Binding a cupin surface with a nanobody

How does a protein hold a surface that mixes acidic side chains, small hydrophobic patches and exposed backbone? Polar groups give up water when they are covered, so they need new partners, while the nonpolar parts need a close fit. That is the problem posed by our target, a cupin domain-containing protein from Alphaproteobacteria.

The target sequence: MAKVIRVSDKSDIQEAPGLDAVAELGIEYGVLAEMPARGLSFAKGRVPSGGTVPMHAGPGDYALFVTAGSGFLTLYNAEGAETDRLRYAPGDLILFPPNSQHGWINDAETDFEWFGVDIAAG

The starting nanobody: QVQLVESGGGLVQAGGSLRLSCAASGFTVGEYVMAWYRQAPGKEREWVAAILDPNGNIKYADSVKGRFTISRDNAKNTVYLQMNSLKPEDTAVYYCYVLIGRRYWGQGTQVTVSA

Predicted complex (target, then binder):
Amino acid sequence: MAKVIRVSDKSDIQEAPGLDAVAELGIEYGVLAEMPARGLSFAKGRVPSGGTVPMHAGPGDYALFVTAGSGFLTLYNAEGAETDRLRYAPGDLILFPPNSQHGWINDAETDFEWFGVDIAAG
Amino acid sequence: QVQLVESGGGLVQAGGSLRLSCAASGFTVGEYVMAWYRQAPGKEREWVAAILDPNGNIKYADSVKGRFTISRDNAKNTVYLQMNSLKPEDTAVYYCYVLIGRRYWGQGTQVTVSA
């Protein structure tokens, strides 16, 4: 049966039991849906106003659609030094190939929010 | 299947040390964000330490910085938490964790620090 999940409603992150702060990254994160047989996980995330997210990476592809807020995507070289800052804004689609080391700077007075699809490695 | 099995917990006097191990299967340690969390009785689970990328970018919670060391051994597919200068407030169940699209947890290992 078809299901409607409201991504942009901030209350949806707080509706999921076990939705937690991911303190090591400084984000709030909640899984919206999964299709495990296809290697797909659908989630929404939030970085509070003034927050930063340190350099991190994962081995899968990740597609991120910005639903609210403006700020910077930070990019890094192999030595872990920041090389670029790319502005993001609502409506942007950001694609992360495997092992894309990145972080975030939310320098705005509003939250940075996104919808994302994690595509399992393999 | 993703599995995390913690070991190395126990009873120790304040000022002592313990080393926790987290044996992983179903994924390659070193490719993912991995962390240790802990939960004391009556409290919410709190973050302790993390390895954030394949290059070994590491962060600690302020309460354990300088006393705890997270490390990994990729050949054994295992993550460690070396806990030194233990205090009674470090008493908790310690959980290993990996972030793979979602968060996966081990069963936990009890650490008890007596005064």

All structures and binding effects here are model predictions, and experiments might show otherwise. Residues are numbered sequentially along each chain, without an antibody numbering scheme.

At the start, binder framework residues Y37 and W47 meet target A23 and E24. CDR1 rests against target P59, CDR2 follows target residues 54 to 57, and CDR3 reaches target D20, Y29, E34 and D118. This is initially the best design so far, and it is replaced only when a trial beats it.

In trial 1, grafting Y97R onto the starting design greatly loosens its predicted grip. Binder Y97, in CDR3, lies against target E24 and hydrogen-bonds to it, whereas the variant cannot be placed reliably. Arginine seems a natural partner for glutamate, but its length and charge may fit this spot poorly.

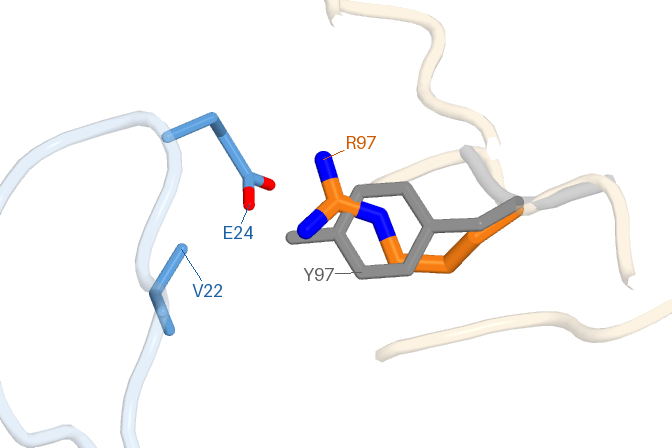
Y97R laid onto the earlier pose near target V22 and E24, with the old side chain gray, the new one orange and target residues blue. Only one of the repeated predictions is pictured each time, with dashes for its possible hydrogen bonds; the discussion ignores those that don't recur across predictions.

Trial 2 engineers in V33Y/R103P, which sharply weakens modelled binding. Binder V33 only grazes target E24, H56 and A57, while R103 forms a salt bridge with target D20 and a hydrogen bond to the A21 backbone. No dependable pose remains. Proline cannot supply those bonds, and tyrosine may crowd the interface.

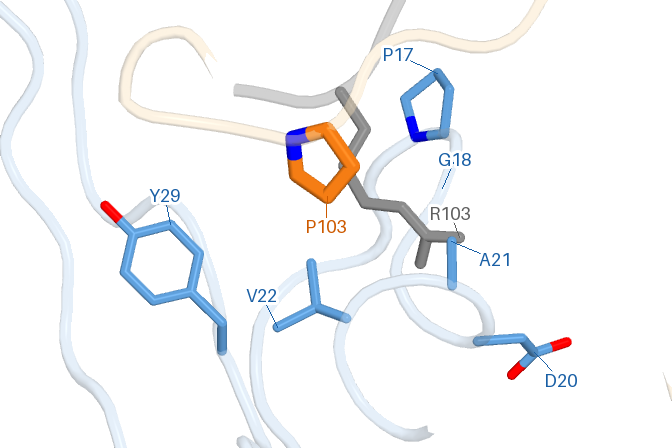
R103P with target P17, G18, D20, A21, V22 and Y29.

Per the model, N57D in trial 3 severely impairs recognition. Binder N57, in CDR2, touches target M55 and hydrogen-bonds to its backbone, and the variant's placement is uncertain. Aspartate has nearly the same shape, so the likely cause is trading a hydrogen-bond donor for a negative charge.

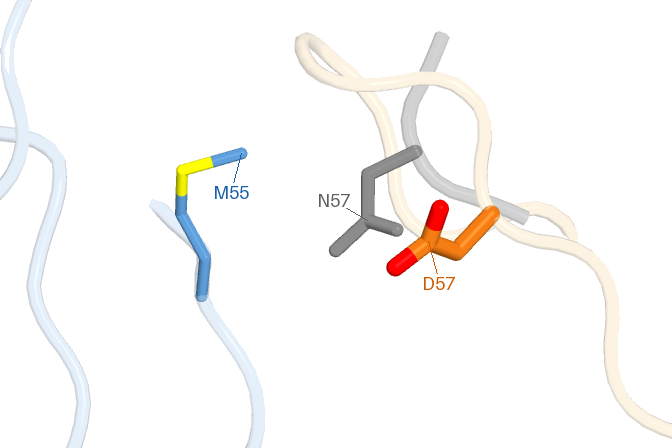
N57D beside target M55.

The N55V/Y97L change of trial 4 is predicted to hurt binding badly, leaving no clear pose. Binder N55 bonds to the backbone of target A78, and Y97 to target E24. Neither hydrophobic replacement can make such a bond, but we cannot tell which matters.

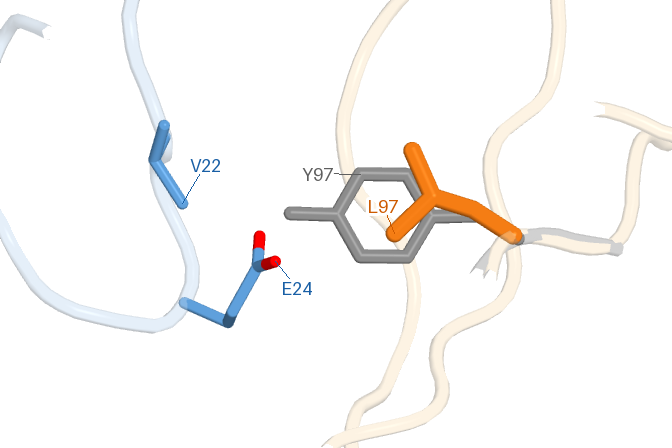
Y97L laid onto the earlier pose, near target V22 and E24.

In trial 5, the Y32N variant's computed affinity is far lower than that of the best design so far. Binder Y32 lies against target P59, and with asparagine the complex is poorly defined. Aromatic rings pair well with proline, and a small amide probably offers too little surface.

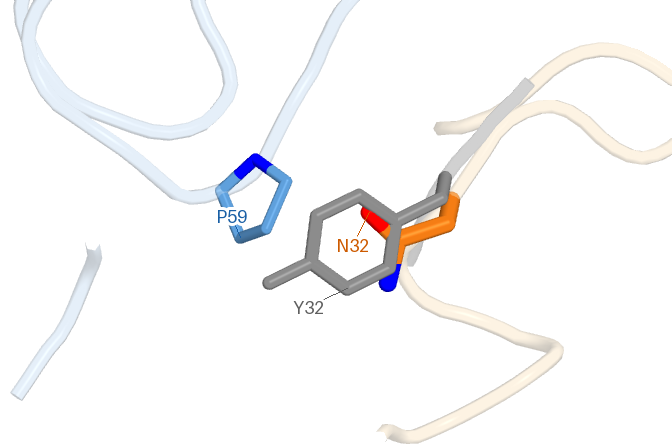
Y32N laid onto the earlier pose, beside target P59.

According to the prediction, Y32W/A50K in trial 6 binds much worse, with no settled pose. Tryptophan keeps a ring for target P59, though a larger one. Binder A50 sits against target E24, where lysine may lack room despite its attractive charge. Either could be responsible.

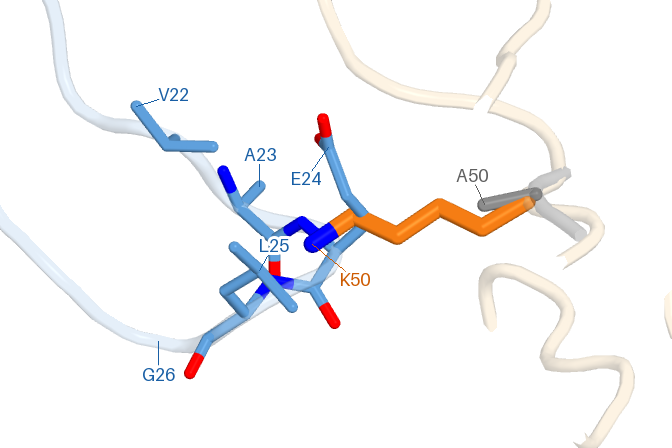
A50K laid onto the earlier pose, near target V22 through G26.

In trial 7, grafting on P54I/I100R improves the predicted grip, and both changes are carried forward. Binder position 54, in CDR2, still brushes target N99 but no longer A57. Position 100, in CDR3, only brushes target D118 before and after. The backbone of binder G101 gains a hydrogen bond to target S41, so the benefit may be indirect, and neither change can be credited alone.

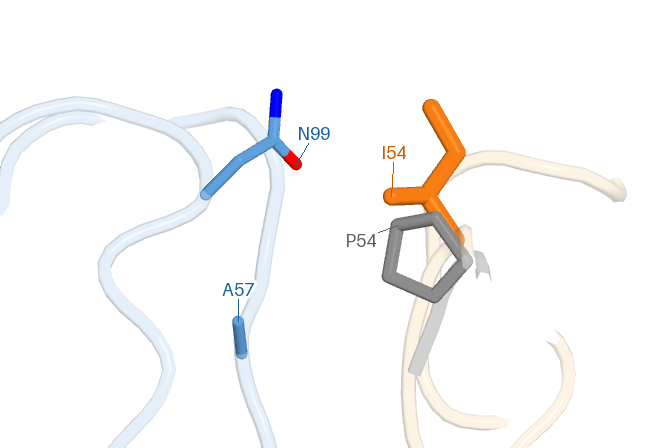
P54I with target A57 and N99.

Engineered into this new design in trial 8, I54A tightens modelled binding and is kept. Like isoleucine, alanine hardly meets target N99, but neighbouring binder D53 now rests against target A57. A small, non-proline residue may let the loop settle closer.

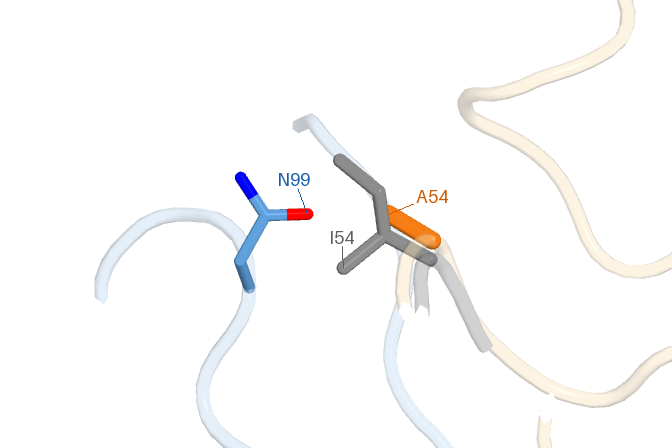
I54A near target N99.

Per the model, R103K/Y104I in trial 9 strongly impairs recognition. Binder K103 keeps the hydrogen bond to the target A21 backbone but loses the D20 salt bridge, and I104 loses tyrosine's faint touch on target E34. Conserving a charge need not conserve its pairing, perhaps because lysine lacks arginine's broad, multi-donor tip. The change at 104 may also contribute.

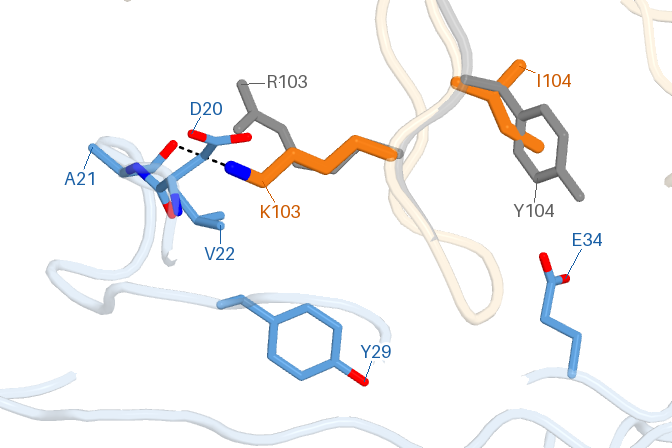
R103K/Y104I with target D20, A21, V22, Y29 and E34.

The D53N/G101R change of trial 10 hurts predicted binding and is dropped. Binder N53 keeps the hydrogen bond to target Q101, leaning on H56 instead of A57, and binder L52 gains contact with target L25. R101 touches target S41 and D118, but glycine's backbone bonds to them and to Y29 disappear. A side chain here plausibly holds the backbone away.

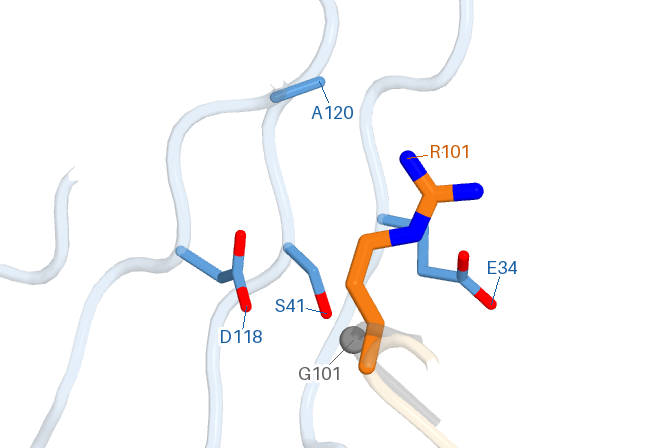
G101R with target E34, S41, D118 and A120.

In trial 11, the E31Y/R103P variant's computed affinity is far lower, and its pose is unresolved. Binder E31 normally lies against target P59. Proline again removes R103's bonds to target D20 and A21, a shared suspect with trial 2, though never tested alone.

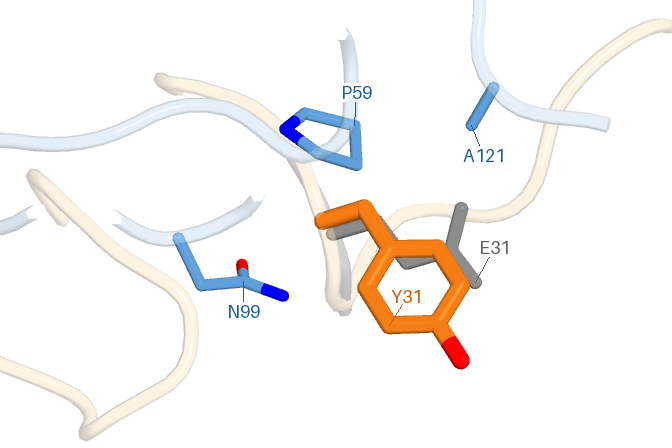
E31Y laid onto the earlier pose, near target P59, N99 and A121.

According to the prediction, L52D/Y104P in trial 12 binds much worse and cannot be docked with confidence. Binder L52 nestles among target E24, P54 and H56, with a backbone bond to A57. Aspartate would put like charges together, while proline at 104, where tyrosine only skims target E34, could distort CDR3.

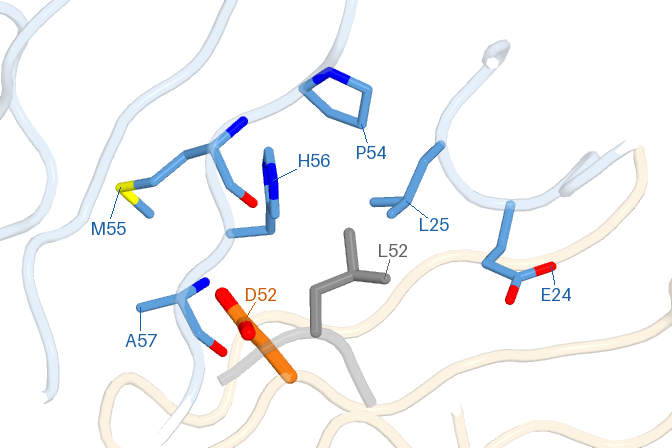
L52D laid onto the earlier pose, among target E24, L25 and P54 through A57.

In trial 13, grafting on L52I/K59Y greatly loosens the predicted grip, with no trustworthy pose. Isoleucine stays hydrophobic but branches nearer the backbone, which may spoil binder L52's fit. Tyrosine removes the positive charge of binder K59, which lightly touches target E24 and P54.

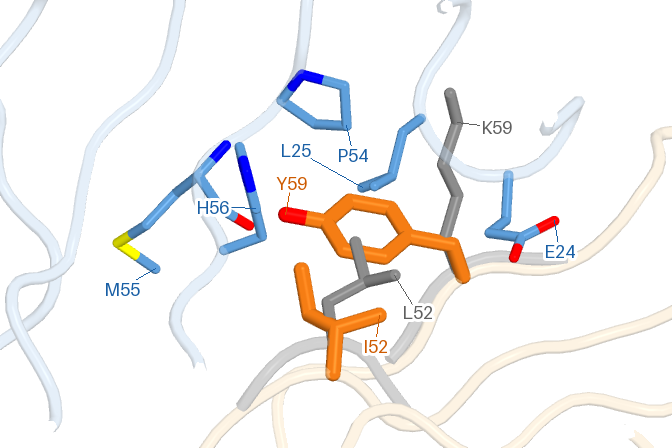
L52I/K59Y laid onto the earlier pose, near target E24, L25, P54, M55 and H56.

Trial 14 engineers in Y97D/R102F, which sharply weakens modelled binding and leaves the pose in doubt. Aspartate puts a negative charge where binder Y97 meets target E24, and phenylalanine cannot keep R102's salt bridge with target E34. Both may be costly on this acidic surface.

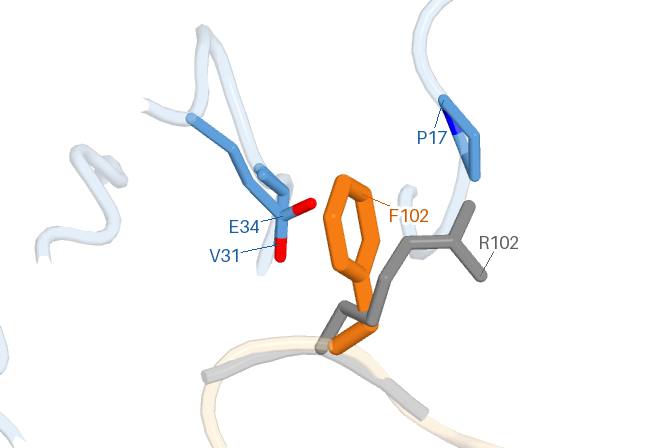
R102F with target P17, V31 and E34.

Per the model, G101D/R103K in trial 15 severely impairs recognition, and no convincing complex emerges. Aspartate adds bulk and negative charge where binder G101 bonds to target Y29, S41 and D118. Lysine may again lose the bridge to target D20.

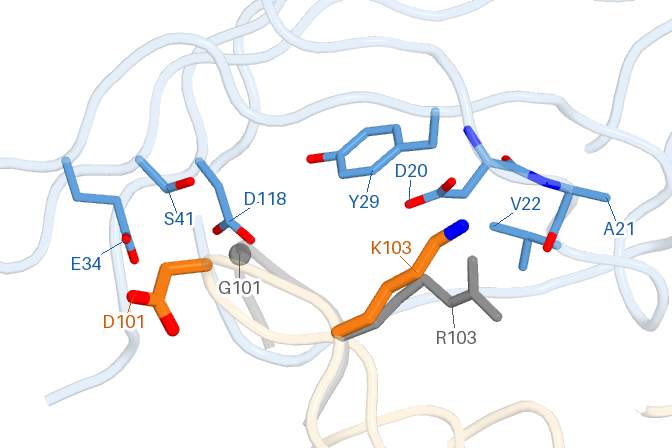
G101D/R103K laid onto the earlier pose, with target D20, A21, V22, Y29, E34, S41 and D118.

The K59R/Y97A change of trial 16 helps predicted binding and is carried forward. Binder R59 turns lysine's light touch into a hydrogen bond to the target E24 backbone and firm contact with target P54. A97 has no lasting target contact, but binder A35 now meets E24, R103 forms a salt bridge with it, and L52 reaches target L25. G101 gives up its bond to target Y29, and R103 its bond to A21. Alanine may open room for a rearrangement that arginine, leucine and aspartate at 97 do not, although R59 could account for the gain.

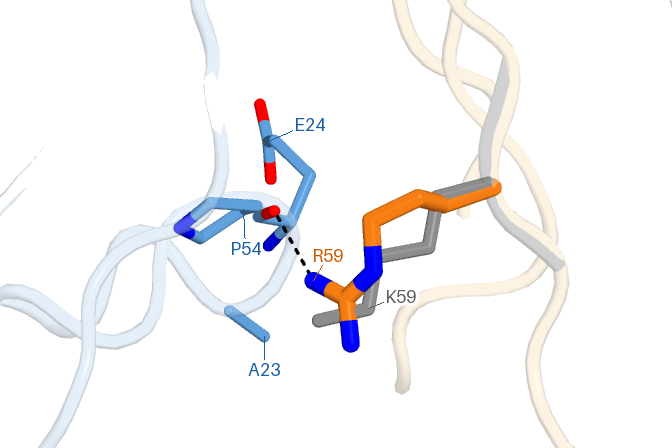
K59R with target A23, E24 and P54.

In trial 17, the E31L/R59Y variant's computed affinity is far lower than that of the best design so far, with no reliable pose. Leucine replaces binder E31 against target P59, and tyrosine displaces the arginine that bonds to the target E24 backbone. Tyrosine at 59 also appears in trial 13, so it is a suspect, but is never isolated.

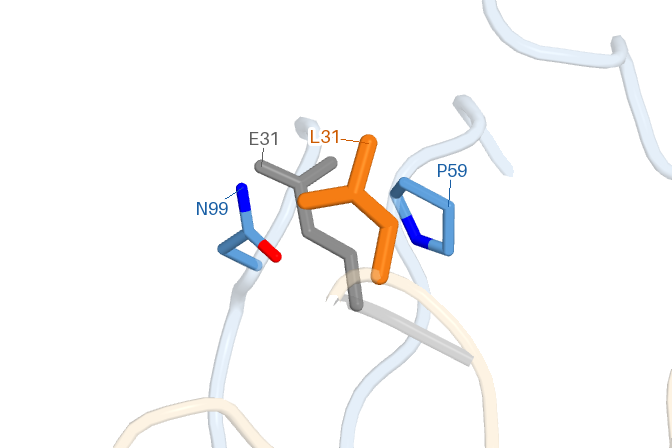
E31L laid onto the earlier pose, near target P59 and N99.

The overall best is the design from trial 16, carrying P54A/K59R/Y97A/I100R. It is predicted to bind far better than the start, with a confidently modelled interface.

Its sequence: QVQLVESGGGLVQAGGSLRLSCAASGFTVGEYVMAWYRQAPGKEREWVAAILDANGNIRYADSVKGRFTISRDNAKNTVYLQMNSLKPEDTAVYYCAVLRGRRYWGQGTQVTVSA

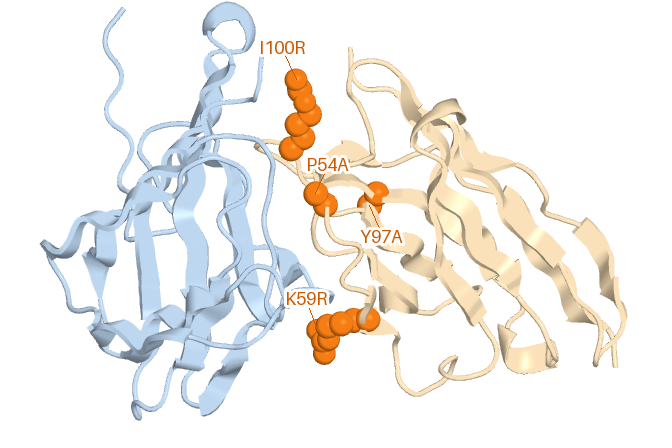
The final complex, with the target pale blue, the binder pale orange and side chains that differ from the start as orange spheres.

What does this target want? The predictions favor a binder built around target E24, with small residues at binder 35 and 50, aromatic Y37 and W47, and L52 reaching toward target P54 and H56. Arginines suit the acidic surface at particular places: binder 59 for the E24 backbone, 103 for its side chain and 102 for target E34. Binder Y32, alongside E31, covers target P59, N57 bonds to the M55 backbone, D53 bonds to target Q101, and G101 brings its backbone to S41 and D118. Alanine is favored at binder 54, and works at 97 together with R59.

The clearest things to avoid, each predicted from a single change, are arginine at binder 97, aspartate at 57 and asparagine at 32. Paired changes also argue, less directly, against acids near target E24 or D118, a side chain at binder 101, tyrosine at 59, and replacing L52 or R103 even with a close chemical relative.